# Reshaping a nanobody against YwzG

A proline lodged within a helix marks the site on YwzG, a putative bacterial DNA-binding protein, that this nanobody was designed to cover. Leucines, a histidine and two arginines lie nearby.

Target sequence: MRITKDLVAASATPLVLGILAEGQSYGYAILRQVDELSGGQLEWTEGLLYPLLHRLERLGHVDSAWETPDGGRRRKYYRITEQGRAELAAQRQQWAAVVETLRGVWSATQFVRPMPALLWEVGG

Starting nanobody: QVQLQESGGGLVQAGGSLRLSCVASGRTDGLDMMVWFRQAPGKERKFVAAIEGRSTDYAESVKGRFTISRDNAKNTVHLQMNSLKPEDTAVYYCHSVDLEKFEEYWGKGTQVTVSS

This is the structural model for those sequences.
Amino acid sequence: MRITKDLVAASATPLVLGILAEGQSYGYAILRQVDELSGGQLEWTEGLLYPLLHRLERLGHVDSAWETPDGGRRRKYYRITEQGRAELAAQRQQWAAVVETLRGVWSATQFVRPMPALLWEVGG
Amino acid sequence: QVQLQESGGGLVQAGGSLRLSCVASGRTDGLDMMVWFRQAPGKERKFVAAIEGRSTDYAESVKGRFTISRDNAKNTVHLQMNSLKPEDTAVYYCHSVDLEKFEEYWGKGTQVTVSS
Repeated sequence: MRITKDLVAASATPLVLGILAEGQSYGYAILRQVDELSGGQLEWTEGLLYPLLHRLERLGHVDSAWETPDGGRRRKYYRITEQGRAELAAQRQQWAAVVETLRGVWSATQFVRPMPALLWEVGG
Repeated sequence: QVQLQESGGGLVQAGGSLRLSCVASGRTDGLDMMVWFRQAPGKERKFVAAIEGRSTDYAESVKGRFTISRDNAKNTVHLQMNSLKPEDTAVYYCHSVDLEKFEEYWGKGTQVTVSS
């Protein structure tokens, strides 16, 4: 199933910040993790992720540094800032409210209770 | 509905310079960031440089040699490429994204060939 661009766009910031809240990461690793977590349904590319990370850094939600871990290639690592953690917390609260509201409406419309007890007693 | 057109590619000797341009047309409102990518033969497309407002970013391999700049009045972004090396040989693509709509736009690319 492919998730619509509006929902992908709306979830992008809390996804990146949530991933970085668990530890610093770099562009390709973030893309792979989004793909794994979503089962491929969000369809992120480096063409989308790079501008998002640049914006988050400009807004102060992440910062970055070049590092060469354990004899590997030099990579630009991103880290969530304290301001980024505050934004993530705000996003989590808003998404939780939206999800709970939708779940309530969908549960009410999905479970139409038949009248089996009344029907069976009459029928006999 | 957004069109990106690159120009300024060509053949140049190692150590030389080129200036690429990318003109954006159509519904350009909401295009906050402009990015250059490049793709060498048989390789994946790779980030080169980005500009958003006054903020710039560069791939490590081009820092100090390439400069990205923007002319907002003309909806044009430039990539000044100095001290070119044979490994800079690639098709250079202009890229933009509308992060509110998560929509990507790509140019057709311009070939840069650096001979030794």

Nothing was measured in a laboratory: every structure and outcome was computed. Each mutant carried two replacements in the binder and was compared with the parent, the best design up to that point. Residues are numbered sequentially along each chain, not by an antibody scheme.

## Mutant 1

For aspartate 57 to asparagine with phenylalanine 102 to asparagine, the predicted binding verdict was strongly unfavorable. In the parent, CDR2's Asp57 formed a salt bridge with target Lys76, while CDR3's Phe102 rested on a hydrophobic patch of target Val8, Ala9, Ala12, Trp44 and Leu48. The mutant had no reliable pose, but asparagine offers neither the charge nor the nonpolar surface.

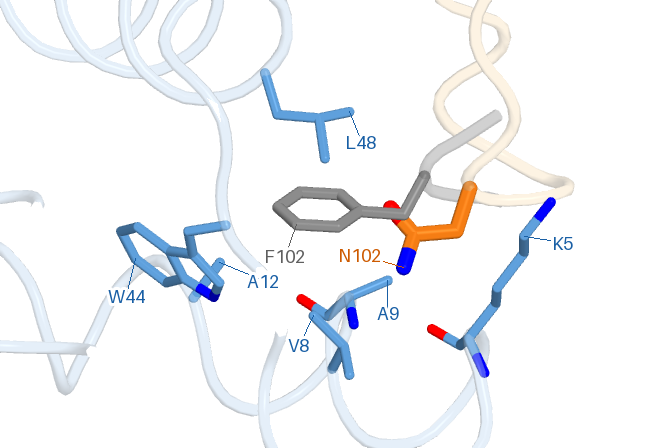
Phenylalanine 102 to asparagine, overlaid on the parent's pose near target Val8, Trp44 and Leu48, with the old side chain gray, the new orange and target residues blue. These views use one predicted model apiece and draw its polar contacts as dashes; the text goes by what most predictions agree on, which may be fewer bonds.

## Mutant 2

The mutant combining tyrosine 58 to tryptophan and glutamate 104 to glutamine was classed as lowering predicted affinity. Tyr58 had only grazed target Trp66, whereas Glu104 hydrogen-bonded to target Thr45 and packed against Gly47 and Leu48. With the new pose uncertain, the cause remained open.

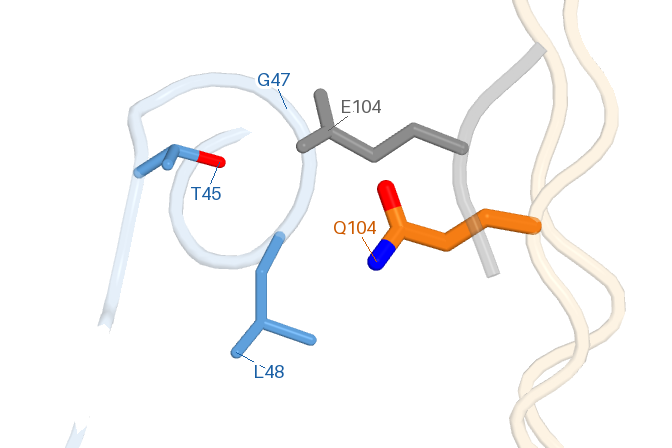
Glutamate 104 to glutamine beside target Thr45, Gly47 and Leu48.

## Mutant 3

Introducing serine 55 to asparagine and glutamate 103 to tyrosine gave no real shift in predicted binding. Residue 55 still only brushed target His54, and residue 103 had no steady partner in either form. Binder Phe102 lost contact with target Trp44 at no evident cost.

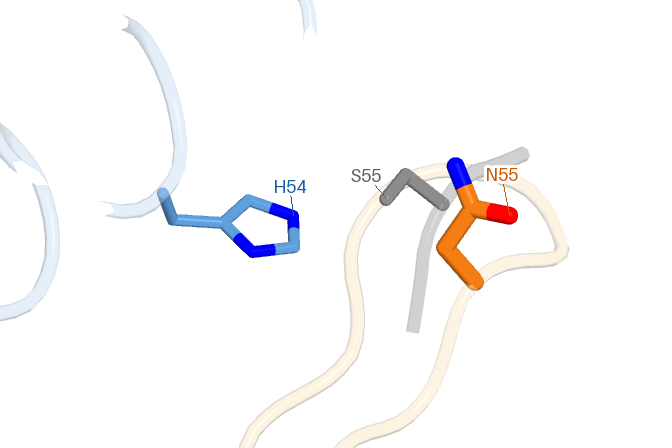
Serine 55 to asparagine beside target His54.

## Mutant 4

For glutamate 52 to methionine with aspartate 57 to tyrosine, the computed verdict was strongly unfavorable. Glu52 had hydrogen-bonded to target His54 and paired with Arg58, as Asp57 had with target Lys76. No dependable pose emerged, perhaps because CDR2 had lost two acids facing a basic surface.

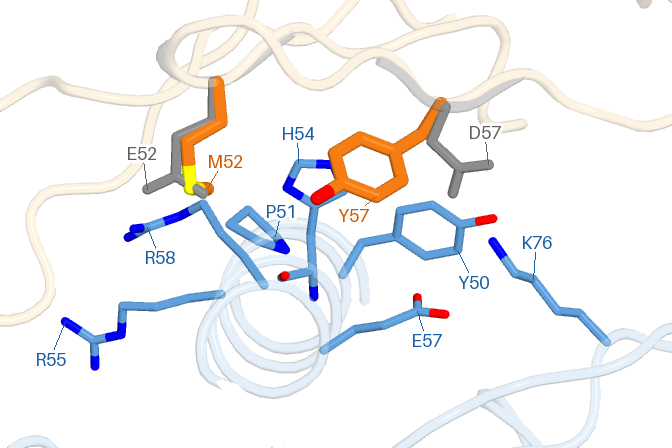
Glutamate 52 to methionine and aspartate 57 to tyrosine, overlaid on the parent's pose near target His54, Arg58 and Lys76.

## Mutant 5

Valine 97 to alanine with glutamate 104 to leucine was rated as preserving predicted affinity. Ala97 still touched target Pro51. Leu104 retained target Leu48 but gave up Gly47 and the hydrogen bond to Thr45, and binder Phe102 lost target Trp44. New framework contacts may have compensated: Phe37 packed against target Gly47, and Phe47 made a backbone hydrogen bond with target Glu46.

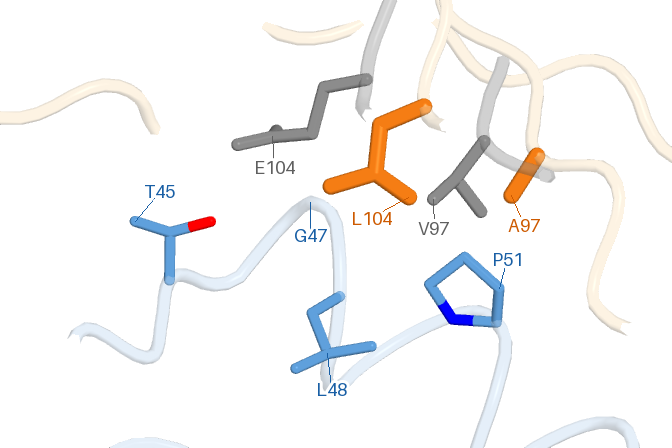
Valine 97 to alanine and glutamate 104 to leucine near target Thr45, Leu48 and Pro51.

## Mutant 6

Introducing serine 55 to aspartate and leucine 99 to phenylalanine brought a decline in predicted binding. Ser55 had scarcely reached target His54, while CDR3's Leu99 lay against target Pro51, Leu52 and Arg55. The mutant could not be placed confidently, so neither the charge nor the ring could be singled out.

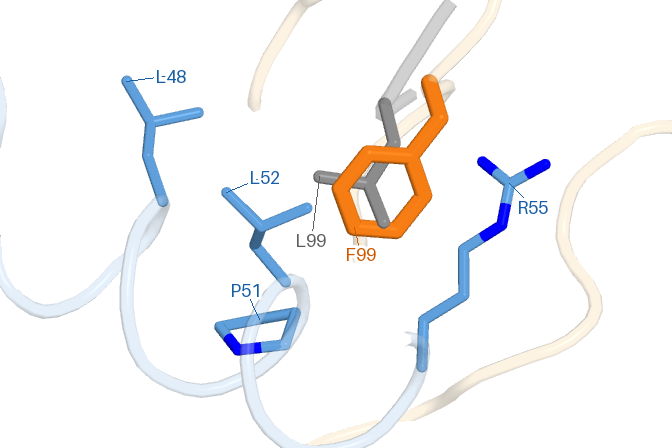
Leucine 99 to phenylalanine near target Pro51, Leu52 and Arg55.

## Mutant 7

For phenylalanine 102 to leucine with glutamate 104 to aspartate, the modelled verdict was strongly unfavorable, and the pose unresolved. Both side chains became smaller. Leucine may have underfilled the target's hydrophobic patch, or aspartate fallen short of target Thr45.

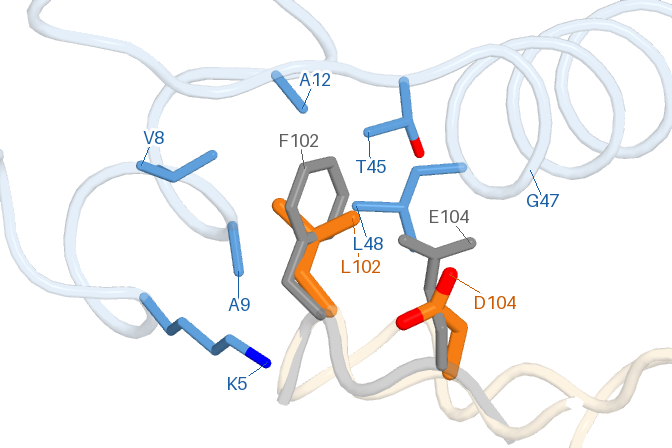
Phenylalanine 102 to leucine and glutamate 104 to aspartate near target Val8, Thr45 and Leu48.

## Mutant 8

Leucine 99 to phenylalanine with phenylalanine 102 to tryptophan was classed as enhancing predicted affinity. Phe99 kept the leucine's partners. Trp102 covered the old patch, extended to target Lys5 and Leu52, and hydrogen-bonded to the backbone of target Glu43, as an indole NH can and a phenyl ring cannot. Target Arg55 exchanged its salt bridge with binder Glu100 for one with Glu52, and gained packing from binder Met33. The new contacts suggested a role for tryptophan, though it was not tested alone. This mutant became the parent.

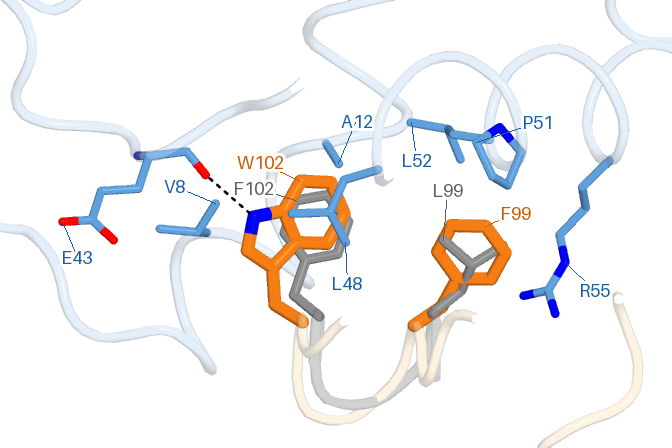
Leucine 99 to phenylalanine and phenylalanine 102 to tryptophan near target Val8, Glu43, Leu48 and Pro51.

## Mutant 9

Introducing methionine 33 to phenylalanine and aspartate 57 to threonine weakened predicted binding. In CDR1, Phe33 kept target Pro51 and His54 but lost Arg55, which flexible methionine had reached. Thr57 hydrogen-bonded to target His54 instead of Tyr50, escaping a like charge at Glu57 but forfeiting the Lys76 salt bridge. Either replacement could have been responsible.

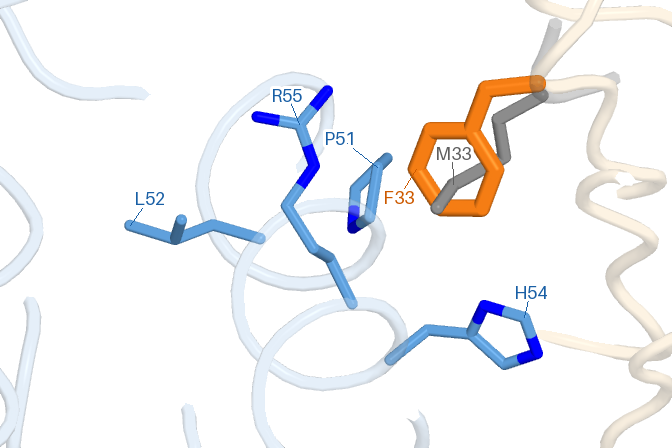
Methionine 33 to phenylalanine near target Pro51, His54 and Arg55.

## Mutant 10

For threonine 56 to glycine with tryptophan 102 to isoleucine, the predicted verdict was strongly unfavorable, with no trustworthy pose. Thr56 had only skimmed target His54. Glycine may have loosened CDR2, while isoleucine lacks both the breadth of tryptophan and its hydrogen bond donor.

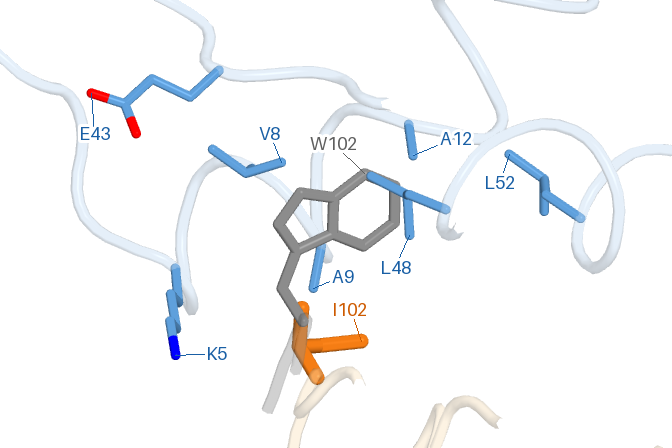
Tryptophan 102 to isoleucine near target Val8, Glu43 and Leu48.

## Mutant 11

Lysine 101 to threonine with tryptophan 102 to valine was rated as lowering predicted affinity. Residue 101 stayed peripheral. Val102 kept target Lys5, Val8, Ala9 and Leu48 but lost Ala12, Trp44, Leu52 and the Glu43 hydrogen bond, and binder Glu104 slipped off Leu48. New contacts from framework Phe37 and Arg45 to target Glu46 apparently could not compensate.

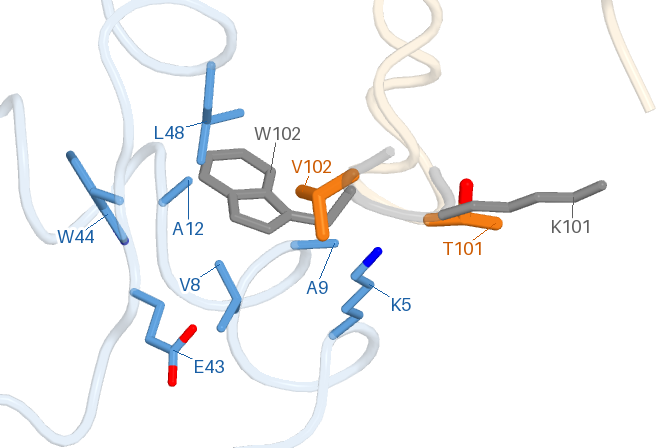
Lysine 101 to threonine and tryptophan 102 to valine near target Lys5, Val8, Trp44 and Leu48.

## Mutant 12

Introducing glycine 53 to aspartate and glutamate 100 to serine improved predicted binding. Where glycine had no steady contact, Asp53 in CDR2 formed a salt bridge with target Arg58. Ser100, like the glutamate, lay at the fringe of target Asp6 and Ala9, but carried no charge to repel Asp6. Either effect may have helped, and both replacements were carried forward.

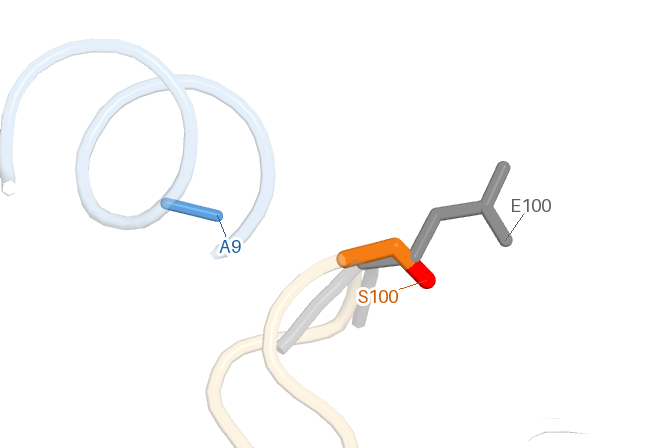
Glutamate 100 to serine beside target Ala9.

## Mutant 13

For glutamate 52 to tyrosine with tryptophan 102 to aspartate, the computed verdict was strongly unfavorable. Glu52 had bridged target Arg55 and Arg58, which neutral tyrosine cannot do electrostatically, and aspartate would bring a charge onto the hydrophobic patch. Both explanations were tentative, since no firm pose was found.

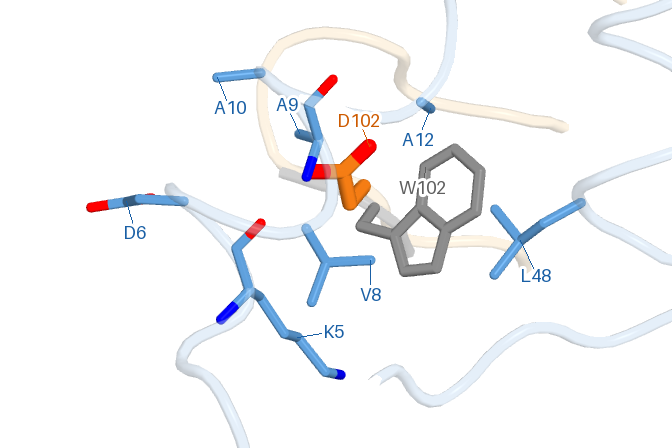
Tryptophan 102 to aspartate, overlaid on the parent's pose near target Asp6, Val8 and Leu48.

## Mutant 14

Aspartate 57 to serine with tryptophan 102 to tyrosine was classed as sharply lowering predicted affinity, and its pose was doubtful. Serine gave up the charge that paired with target Lys76. Tyrosine, although aromatic, is smaller than tryptophan and carries its donor elsewhere, so it may have missed the backbone of target Glu43.

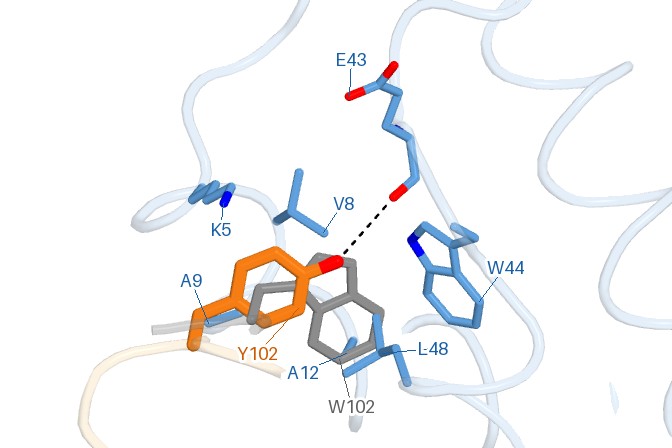
Tryptophan 102 to tyrosine near target Glu43, Trp44 and Leu48.

## Mutant 15

Introducing serine 55 to phenylalanine and glutamate 104 to arginine caused a steep decline in predicted binding. Ser55 had by now been packing against target Arg58. No convincing pose resulted; the ring may have been too bulky, or the long, positive arginine unsuited to glutamate's place beside target Thr45.

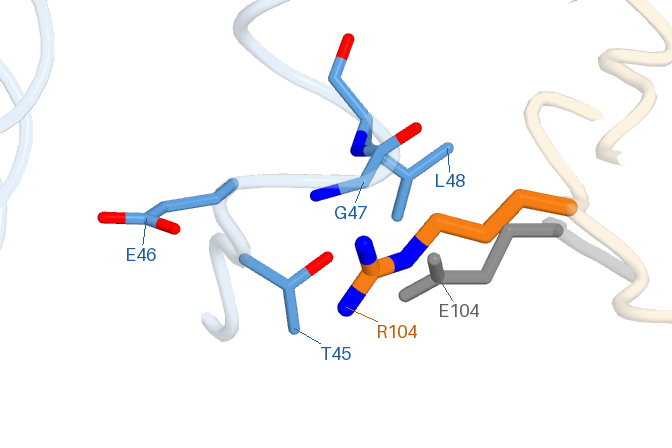
Glutamate 104 to arginine, overlaid on the parent's pose near target Thr45, Gly47 and Leu48.

## Mutant 16

For aspartate 57 to serine with aspartate 98 to asparagine, the predicted verdict was favorable. Ser57 kept the hydrogen bond and packing with target His54, and escaped the like charge of target Glu57 at the price of the Lys76 salt bridge. Residue 98 had no steady contact before or after. Binder Trp102 regained target Lys5, while binder Asp32 lost packing against target Arg55. Relieved repulsion may have contributed, and serine's acceptance here implicated tyrosine in mutant 14. Both replacements entered the parent.

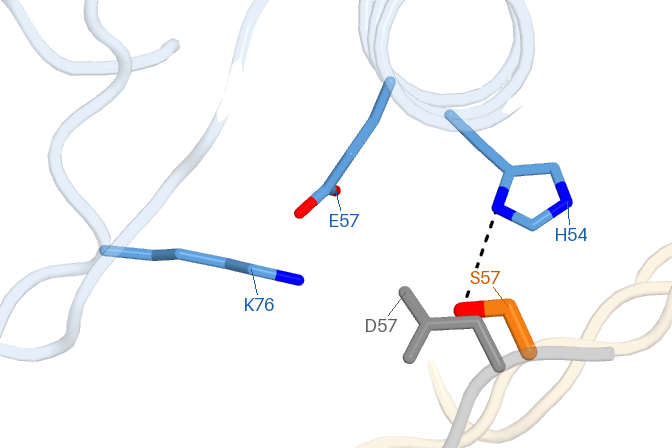
Aspartate 57 to serine near target His54, Glu57 and Lys76.

## Mutant 17

Methionine 33 to tryptophan with glutamate 103 to methionine was rated as greatly lowering predicted affinity. Met103 packed against target Lys5, but Trp33, like Phe33 earlier, lost target Arg55. Binder Asp32 also lost its Arg55 salt bridge, and Ser57 its hold on target His54, suggesting that the large ring had disturbed neighboring contacts.

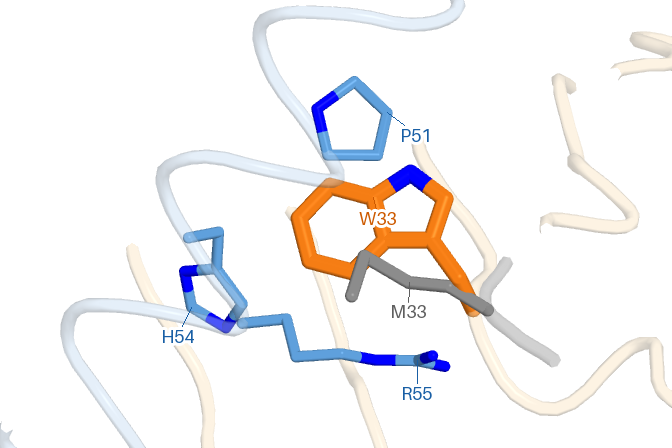
Methionine 33 to tryptophan near target Pro51, His54 and Arg55.

## Mutant 18

Introducing serine 55 to isoleucine and serine 57 to threonine left predicted binding about the same. Ile55 still packed against target Arg58. Thr57 lost the hydrogen bond to target His54 and hardly touched it, but framework Phe47 gained contact with that histidine, possibly offsetting the loss.

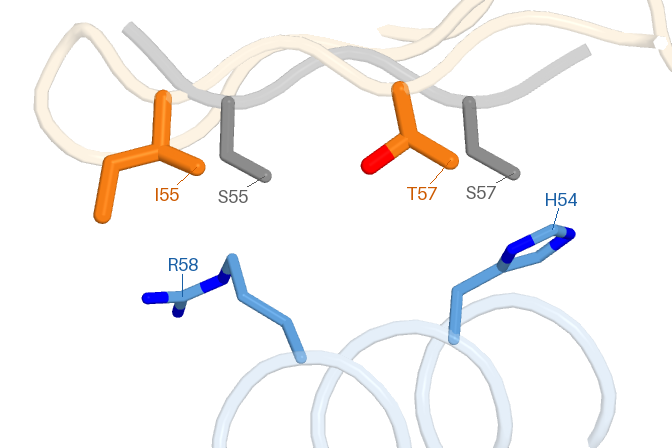
Serine 55 to isoleucine and serine 57 to threonine near target His54 and Arg58.

## Mutant 19

For serine 57 to threonine with valine 97 to alanine, the modelled verdict was strongly unfavorable. Thr57 again lost its hold on target His54, while Ala97 left target Pro51 and only grazed Leu48. Each replacement had appeared in a neutral mutant, but this time no new contacts arose, which may explain the difference.

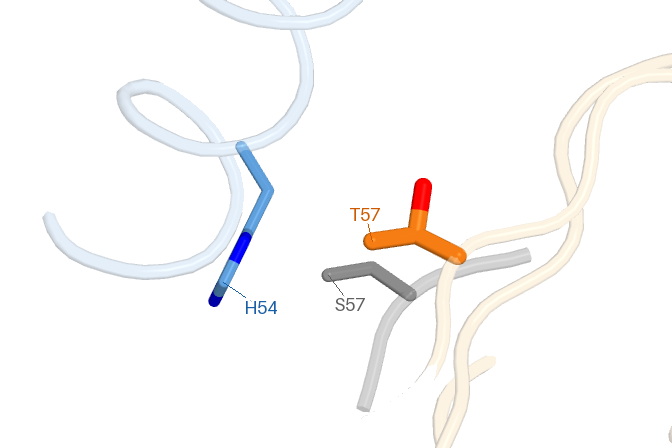
Serine 57 to threonine beside target His54.

## The final design

Mutant 16 was the best overall, with a confidently modelled interface and predicted binding far above that of the start. It carried Asp53, Ser57, Asn98, Phe99, Ser100 and Trp102, although the Asp53 salt bridge was not among its final contacts.

Final sequence: QVQLQESGGGLVQAGGSLRLSCVASGRTDGLDMMVWFRQAPGKERKFVAAIEDRSTSYAESVKGRFTISRDNAKNTVHLQMNSLKPEDTAVYYCHSVNFSKWEEYWGKGTQVTVSS

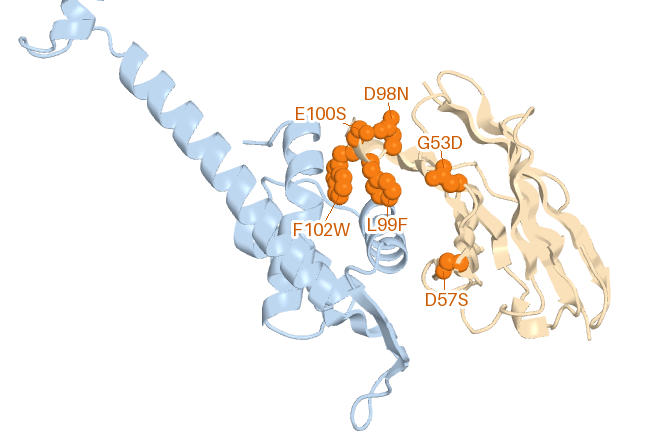
The final complex, with the target pale blue, the binder pale orange and side chains that differ from the start as orange spheres.

## What the predictions favored

Above all, the predictions favored tryptophan at binder position 102, covering the target patch around Val8, Trp44 and Leu48 and hydrogen-bonding to the Glu43 backbone. Around target Pro51 they favored nonpolar binder side chains: flexible Met33, Val97 and Phe99. Binder Asp32 and Glu52 supplied negative charge for the target's Arg55 and Arg58, while small, neutral Ser57 suited target His54 near the acidic Glu57. Binder His95 hydrogen-bonded to the backbone of target Gly47, and Glu104 to target Thr45, though leucine was tolerated at 104 in one mutant.

The choices to avoid were smaller or charged side chains at 102, aromatic rings at 33, loss of the acid at 52, and trimming Val97 while also giving up the hydrogen bond at 57. Because every replacement was tested in a pair, these preferences remained inferences.